# Nanobody substitutions at a helical site on a DjlA domain protein

The site on this target, a co-chaperone DjlA N-terminal domain-containing protein from Candidatus Sumerlaeota, is mostly helical and mixes nonpolar side chains with acidic and basic ones. The chemical problem for a nanobody (VHH) is to exclude water from the nonpolar surface without leaving polar groups buried and unpaired. All structures and binding effects here are computational estimates, untested by experiment.

Target sequence: MDNTTRKLVKLLQFTPDQIYHLFCLALCLTWADGAVSQKEGETLTRLGFGLGLSPEDIQALTENAESAIRETSLADVIAFSLASLKKSLTPEQMSGAKEILRFVAKSDREVPPNEKALLELIEELWKD

Starting nanobody: QVQLQESGGGLVQPGGSLRLSCAASGRTFDTFYTSWFRQAPGKEREFVATAFKLGDLKFYADSVQGRFTVSRDNAKNTVYLQMNSLKPEDTAVYYCAILIIDDSYNVYYYWGQGTQVTVSS

Co-folded model of the target and the binder:
Amino acid sequence: MDNTTRKLVKLLQFTPDQIYHLFCLALCLTWADGAVSQKEGETLTRLGFGLGLSPEDIQALTENAESAIRETSLADVIAFSLASLKKSLTPEQMSGAKEILRFVAKSDREVPPNEKALLELIEELWKD
Amino acid sequence: QVQLQESGGGLVQPGGSLRLSCAASGRTFDTFYTSWFRQAPGKEREFVATAFKLGDLKFYADSVQGRFTVSRDNAKNTVYLQMNSLKPEDTAVYYCAILIIDDSYNVYYYWGQGTQVTVSS
């Protein structure tokens, strides 16, 4: 996460529930194409430090998000997290959340198909 | 209310193909995704595939990846499950389910009645 994005995130003051659902969506982006990789841990760690979280809080959020997906499904976690965030985010927070999710996703021209589809879903659902 | 009607089940030989349909009617505007599940006799219901209404986001169970394809016709409010290279272990009642998120962001599930698929030599 670059310095400009990090400063914006601090000003937006996301609540703990909003941070949890952002972690859920970030994890869904990394698991969307089925492969579990070392990059998912790096992605969630970078997100957590950008939000000003301790390593202990990052680990707990990651474990809770992983557990939520295993106990339900990727599709369910996507649906519940998008609904919760749409309901609770201010317009400024929503714009910032979209930038955060774009930044943590792979942004080269060969973004995996499900990761790309999930980003497009988020952009469309949070348009208004 | 949403009503779901599955169709396309039947008896097929191993290696054969079937196409299931899940037609939705009622309050379908708020559809978020449609999923297929299956349940064999004496077994727990298991996830098969999901198609989201918007975009191309699709998920498959490992046991069907590469053999089954889910697709959606939004004009008909219908989701299809194309099942190729069928095996006896695919024998089950197949159910579709729809997840709806309404304008107040409440989440609802609706289930169909199921359609039987039998793969037998």

Numbering is sequential along each chain and follows no antibody scheme. Substitutions are all in the nanobody, and each mutant is built on and compared with the baseline, the best design so far.

## Phe32Lys/Tyr109His

Phe32Lys/Tyr109His ranks far below the starting design, with no reliable pose. In the baseline, CDR1 Phe32 rests on target Ala79 and Leu125, while CDR3 Tyr109 hydrogen-bonds to target Asp76. Placing a charge on that nonpolar patch is a plausible cost, though the histidine may contribute.

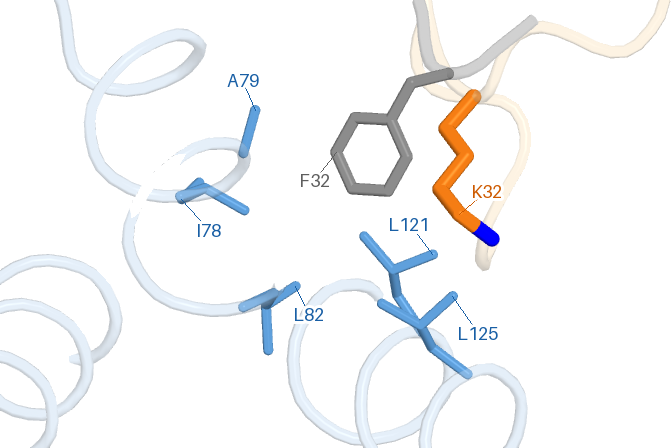
Phe32Lys overlaid on the baseline pose near target Ala79 and Leu125, with the old side chain gray, the new one orange and target residues blue. Throughout, dashed lines are the polar contacts of just the one model drawn; the discussion ignores those that don't recur across predictions.

## Asp56His/Lys58Leu

With Asp56His/Lys58Leu in CDR2, predicted binding is greatly reduced and the binding mode becomes uncertain. Asp56 only grazes target Asn114 and Ala117, and Lys58 bonds to Asn114 through its backbone, which leucine also has. These contacts do not explain the loss.

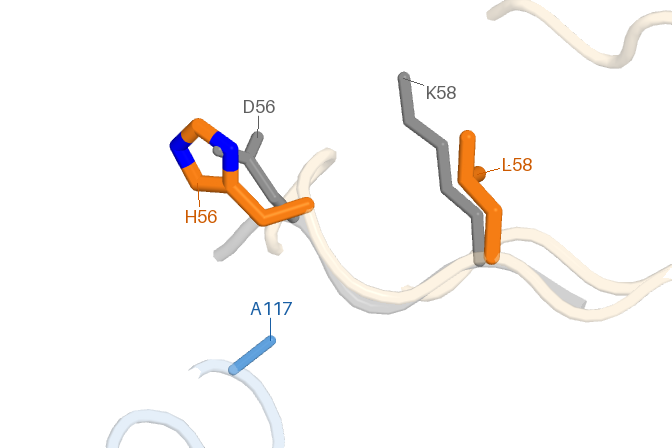
Asp56His/Lys58Leu beside target Ala117.

## Phe32Leu/Tyr33Ala

Phe32Leu/Tyr33Ala ranks lower, and its placement on the target is unresolved. Leucine keeps position 32 nonpolar. Alanine, however, removes the CDR1 ring that lies on target Ala75 and hydrogen-bonds to Asp76, which seems the likelier cost.

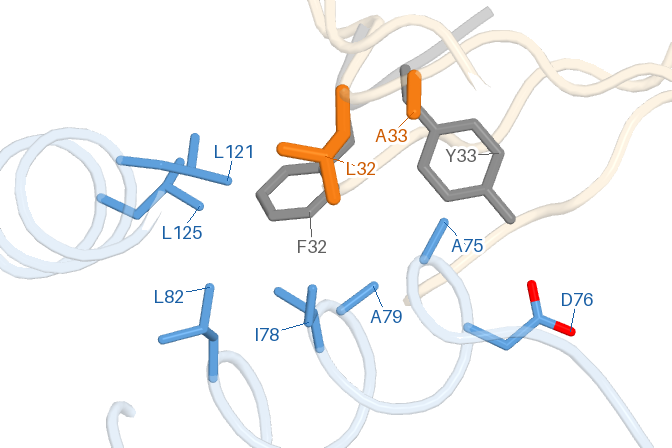
Phe32Leu/Tyr33Ala with target Ala75, Asp76, Ala79 and Leu125.

## Phe59Ala/Tyr109Ala

The modelled interface deteriorates sharply with Phe59Ala/Tyr109Ala, leaving no dependable pose. CDR2 Phe59 fits against target Ala32, Leu74, Ala75 and Ile78, a patch that a methyl group could hardly cover. Tyr109's bond to target Asp76 is removed too, so the two costs cannot be separated.

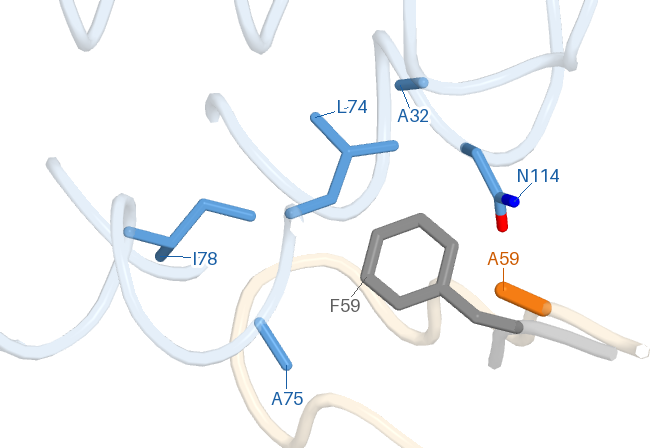
Phe59Ala superimposed on the baseline pose at target Ala32, Leu74, Ala75 and Ile78.

## Gly55Val/Lys58Thr

Gly55Val/Lys58Thr ranks far higher and becomes the baseline. CDR2 Gly55 has no persistent contact, whereas valine reaches target Ala117, Glu120 and Leu121. Thr58 retains the backbone bond to target Asn114, and the nanobody's Phe32 now also meets Leu121. Covering more of this helix with a small nonpolar group probably helps, although valine is not tested without threonine.

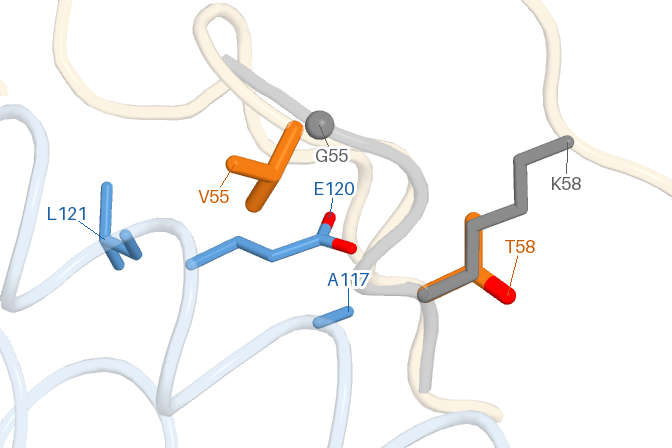
Gly55Val/Lys58Thr near target Ala117, Glu120 and Leu121.

## Thr50Ser/Phe59Thr

For Thr50Ser/Phe59Thr, predicted binding is much reduced, and no pose can be trusted. CDR2 Thr50 and Phe59 both touch target Ala75, with the ring extending to Ala32, Leu74 and Ile78. Both replacements are smaller and more polar, and likely leave this surface poorly covered.

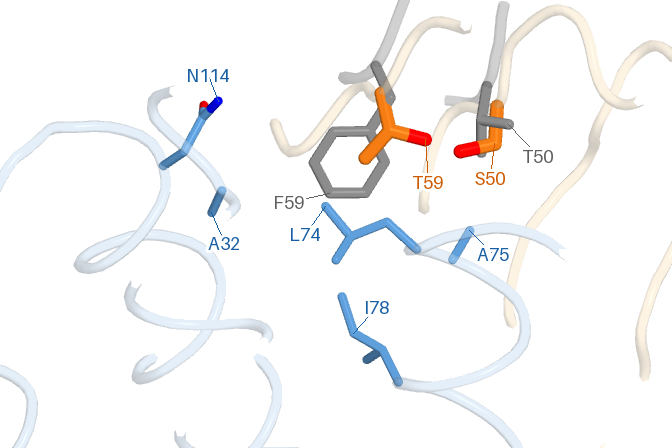
Thr50Ser/Phe59Thr facing target Ala32, Leu74, Ala75 and Ile78.

## Thr58Val/Tyr105Pro

Thr58Val/Tyr105Pro ranks below the baseline. Val58 preserves the backbone bond to target Asn114. In CDR3, Tyr105 lies across target Ala83, Lys86 and Lys87, while proline keeps Ala83 and Lys87 but loses Lys86. A flat ring suits the hydrocarbon stems of lysines, so proline's shorter reach or constrained backbone may be responsible.

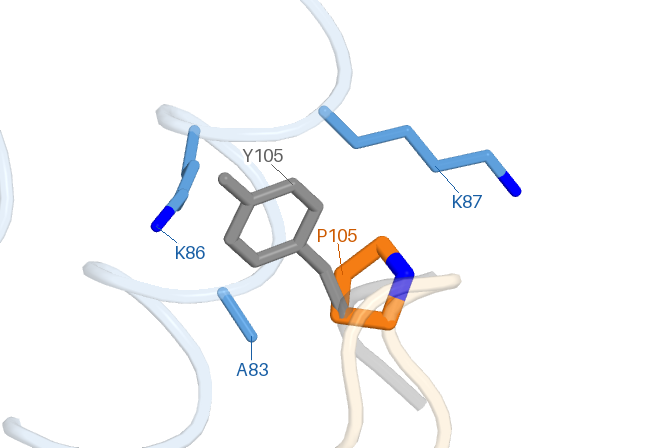
Tyr105Pro against target Ala83, Lys86 and Lys87.

## Phe52Tyr/Ser104Gly

Phe52Tyr/Ser104Gly makes the modelled interface deteriorate markedly. CDR2 Phe52 sits among target Ala75, Ile78 and Leu121, and tyrosine keeps Ala75 and Leu121 but not Ile78. CDR3 position 104 only brushes target Lys87 either way. The added hydroxyl may be costly in these nonpolar surroundings, though glycine could also loosen CDR3.

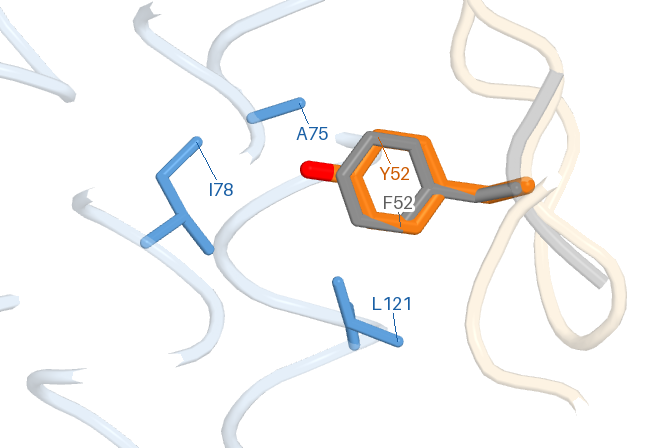
Phe52Tyr among target Ala75, Ile78 and Leu121.

## Leu99Phe/Val107Ile

Predicted binding is reduced by Leu99Phe/Val107Ile in CDR3. Phe99 keeps leucine's contact with target Ala79 and adds Phe80, while Ile107 touches Phe80 just as valine does. The contacts give no clear reason for the decline, but extra nonpolar bulk does not pay here.

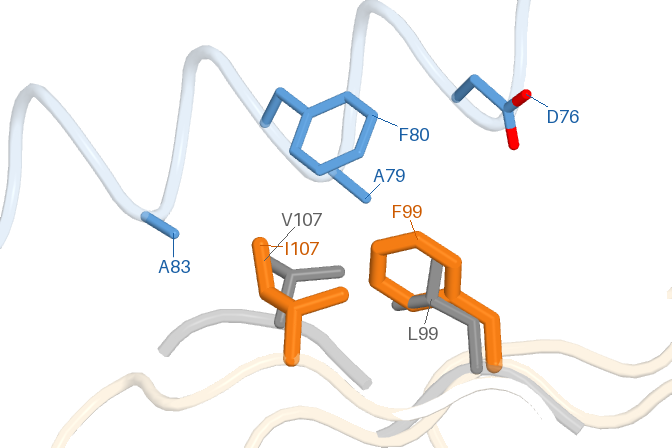
Leu99Phe/Val107Ile by target Ala79 and Phe80.

## Phe52Tyr/Tyr109Gln

Phe52Tyr/Tyr109Gln ranks much lower. Tyr52 again misses target Ile78, and Gln109 scarcely reaches target Asp76, forfeiting the hydrogen bond. Elsewhere, Thr58 loses target Asn114 and Ile101 loses target Ala83. New contacts from framework Phe47 to target Ser73 and from CDR3 Asn106 to target Lys87 do not compensate. The repeated decline casts suspicion on Tyr52 without isolating it.

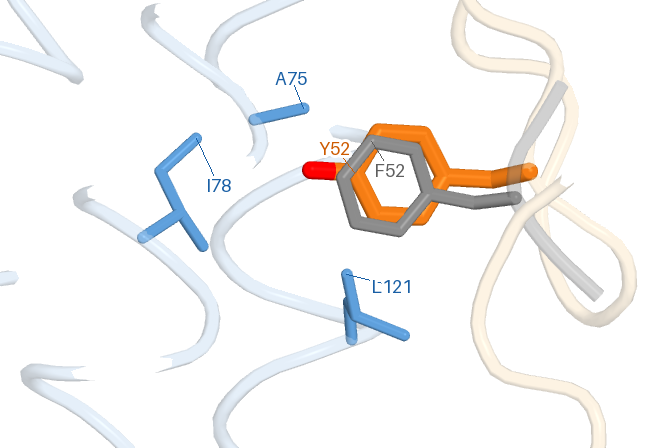
Phe52Tyr next to target Ala75, Ile78 and Leu121.

## Phe59Met/Tyr109His

With Phe59Met/Tyr109His, the modelled interface deteriorates. His109 maintains the hydrogen bond to target Asp76 and adds contact with Phe80. Met59 holds target Leu74 and Ala75 but gives up Ala32 and Ile78, suggesting that a flexible chain covers this patch less well than a ring. Asn106 gains a bond to target Lys87, while Thr58 loses its bond to target Asn114.

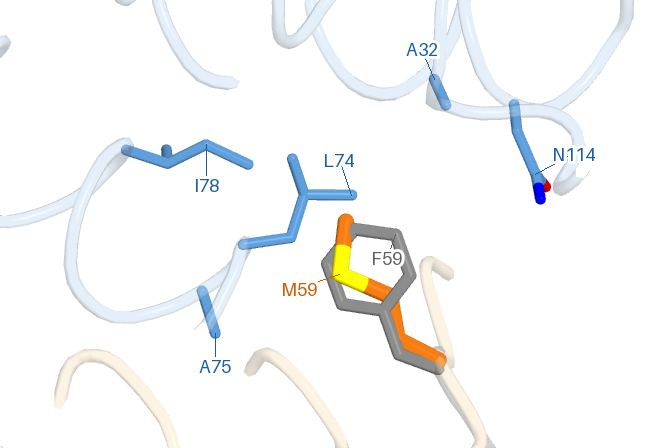
Phe59Met with target Ala32, Leu74, Ala75 and Ile78.

## Phe52Met/Leu99Phe

The Phe52Met/Leu99Phe mutant ranks far lower and has no well-defined pose. It replaces the ring among target Ala75, Ile78 and Leu121 with a flexible chain, and enlarges the residue over target Ala79. Both remain nonpolar, so shape is the likely issue at one or both positions.

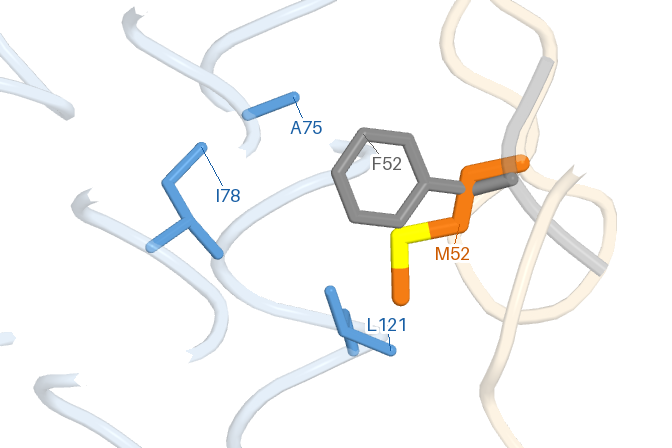
Phe52Met mapped onto the baseline pose near target Ala75, Ile78 and Leu121.

## Phe32Tyr/Tyr33Lys

Phe32Tyr/Tyr33Lys leaves predicted binding greatly reduced and the pose in doubt. It brings a hydroxyl to the patch formed by target Ala79, Leu121 and Leu125, and removes the ring over target Ala75. Lysine could in principle pair with target Asp76, but that may not offset poorer nonpolar packing.

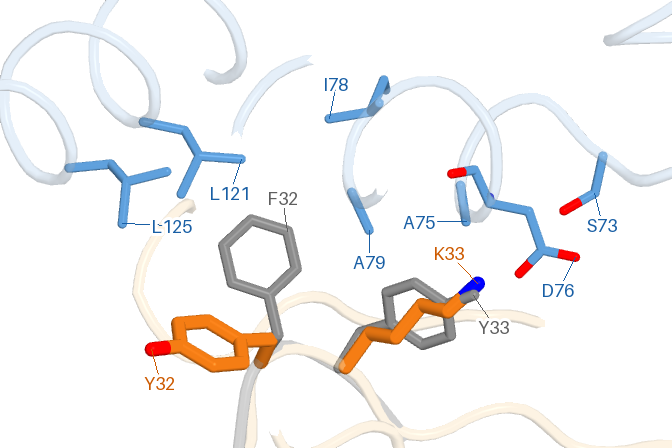
Phe32Tyr/Tyr33Lys placed on the baseline pose by target Ala75, Asp76, Ala79 and Leu125.

## Leu57Gly/Asn106Gly

Leu57Gly/Asn106Gly ranks far below the baseline, without a convincing binding mode. CDR2 Leu57 covers target Asn114, Ala117 and Leu118, whereas Asn106 only skims target Lys87. Losing the leucine is the more obvious cost, although both glycines may add loop flexibility.

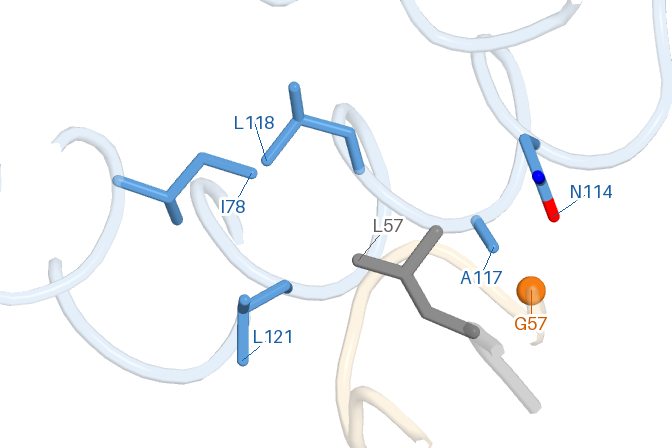
Leu57Gly overlaid on the baseline pose at target Asn114, Ala117 and Leu118.

## Phe52Trp/Phe59Trp

Under Phe52Trp/Phe59Trp, the modelled interface deteriorates severely and no credible pose emerges. The two phenylalanines share target Ala75 and Ile78. Larger indole rings may crowd that space, so aromatic character alone appears insufficient.

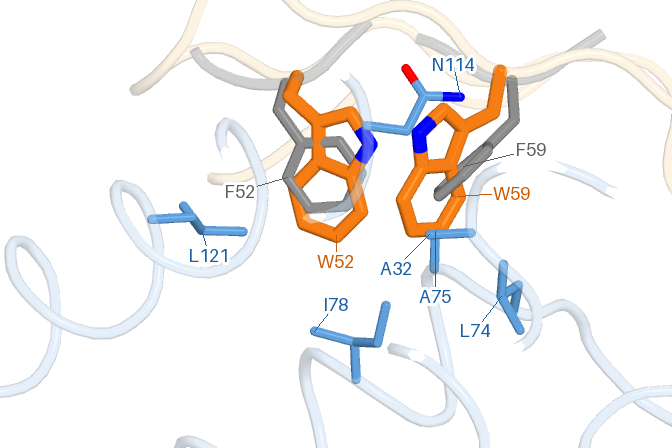
Phe52Trp/Phe59Trp around target Leu74, Ala75, Ile78 and Leu121.

## Phe29Ser/Phe32Leu

Predicted binding is improved with Phe29Ser/Phe32Leu, which becomes the baseline. CDR1 position 29 has no lasting target contact before or after. Leu32 keeps target Ala79 and Leu125 but releases Leu121.

Neighbouring Tyr33 gains contact with target Ala79 and a hydrogen bond to the Ala75 backbone, and Phe47 meets target Ser73. Meanwhile Phe52 loses target Ile78 and Ile101 loses target Ala79. The smaller leucine may let CDR1 settle differently, though Ser29 could act indirectly. This result also points to Tyr33Ala as the liability in the earlier Leu32 mutant, albeit on a different baseline.

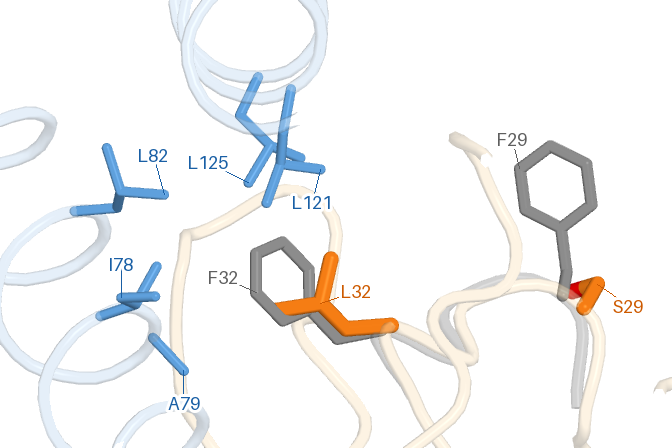
Phe29Ser/Phe32Leu with target Ala79, Leu121 and Leu125.

## Tyr33Phe/Tyr109Arg

Tyr33Phe/Tyr109Arg ranks higher and is carried forward. Phe33 lies against target Ala75 and Asp76, giving up tyrosine's hydrogen bonds to both and its contact with Ala79. Arg109 replaces a neutral hydrogen bond to target Asp76 with a salt bridge. The charge pair plausibly satisfies the carboxylate and makes the hydroxyl at 33 dispensable, but neither substitution is tested alone.

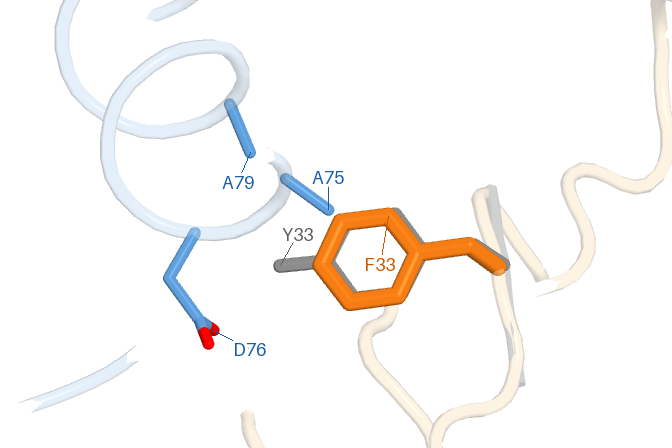
Tyr33Phe beside target Ala75, Asp76 and Ala79.

## The resulting design

The best design overall carries Phe29Ser/Phe32Leu/Tyr33Phe/Gly55Val/Lys58Thr/Tyr109Arg. It ranks far above the start, and its interface is predicted with confidence.

Final nanobody: QVQLQESGGGLVQPGGSLRLSCAASGRTSDTLFTSWFRQAPGKEREFVATAFKLVDLTFYADSVQGRFTVSRDNAKNTVYLQMNSLKPEDTAVYYCAILIIDDSYNVYRYWGQGTQVTVSS

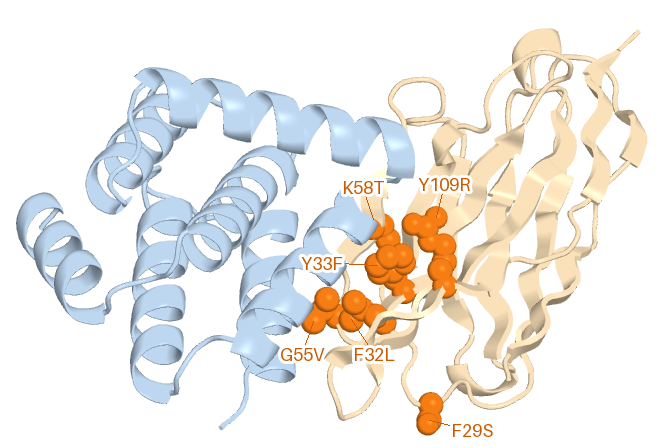
The whole final complex, with the target pale blue, the nanobody pale orange and side chains that differ from the start as orange spheres.

## What this target wants from a binder

The predictions favor closely fitted nonpolar side chains in CDR2. Phe59 covers target Ala32, Leu74, Ala75 and Ile78, with Thr50 alongside, and Phe52 spans target Ala75 and Leu121. Leu54, Val55 and Leu57 cover the stretch from target Asn114 to Leu121, while the backbone at 58 bonds to Asn114.

In CDR1, the favored combination is leucine at 32, over target Ala79 and Leu125, and a ring at 33, over Ala75. In CDR3, it is arginine at 109 paired with target Asp76, moderately sized Leu99 and Val107 against target Ala79 and Phe80, and Tyr105 along target Lys86 and Lys87.

The predictions disfavor smaller, larger or more polar replacements for Phe52 and Phe59, lysine or tyrosine at 32, loss of the ring at 33 or 105, glycine at 57 and added bulk at 99. Because every mutant pairs two substitutions, these preferences for single positions remain inferences.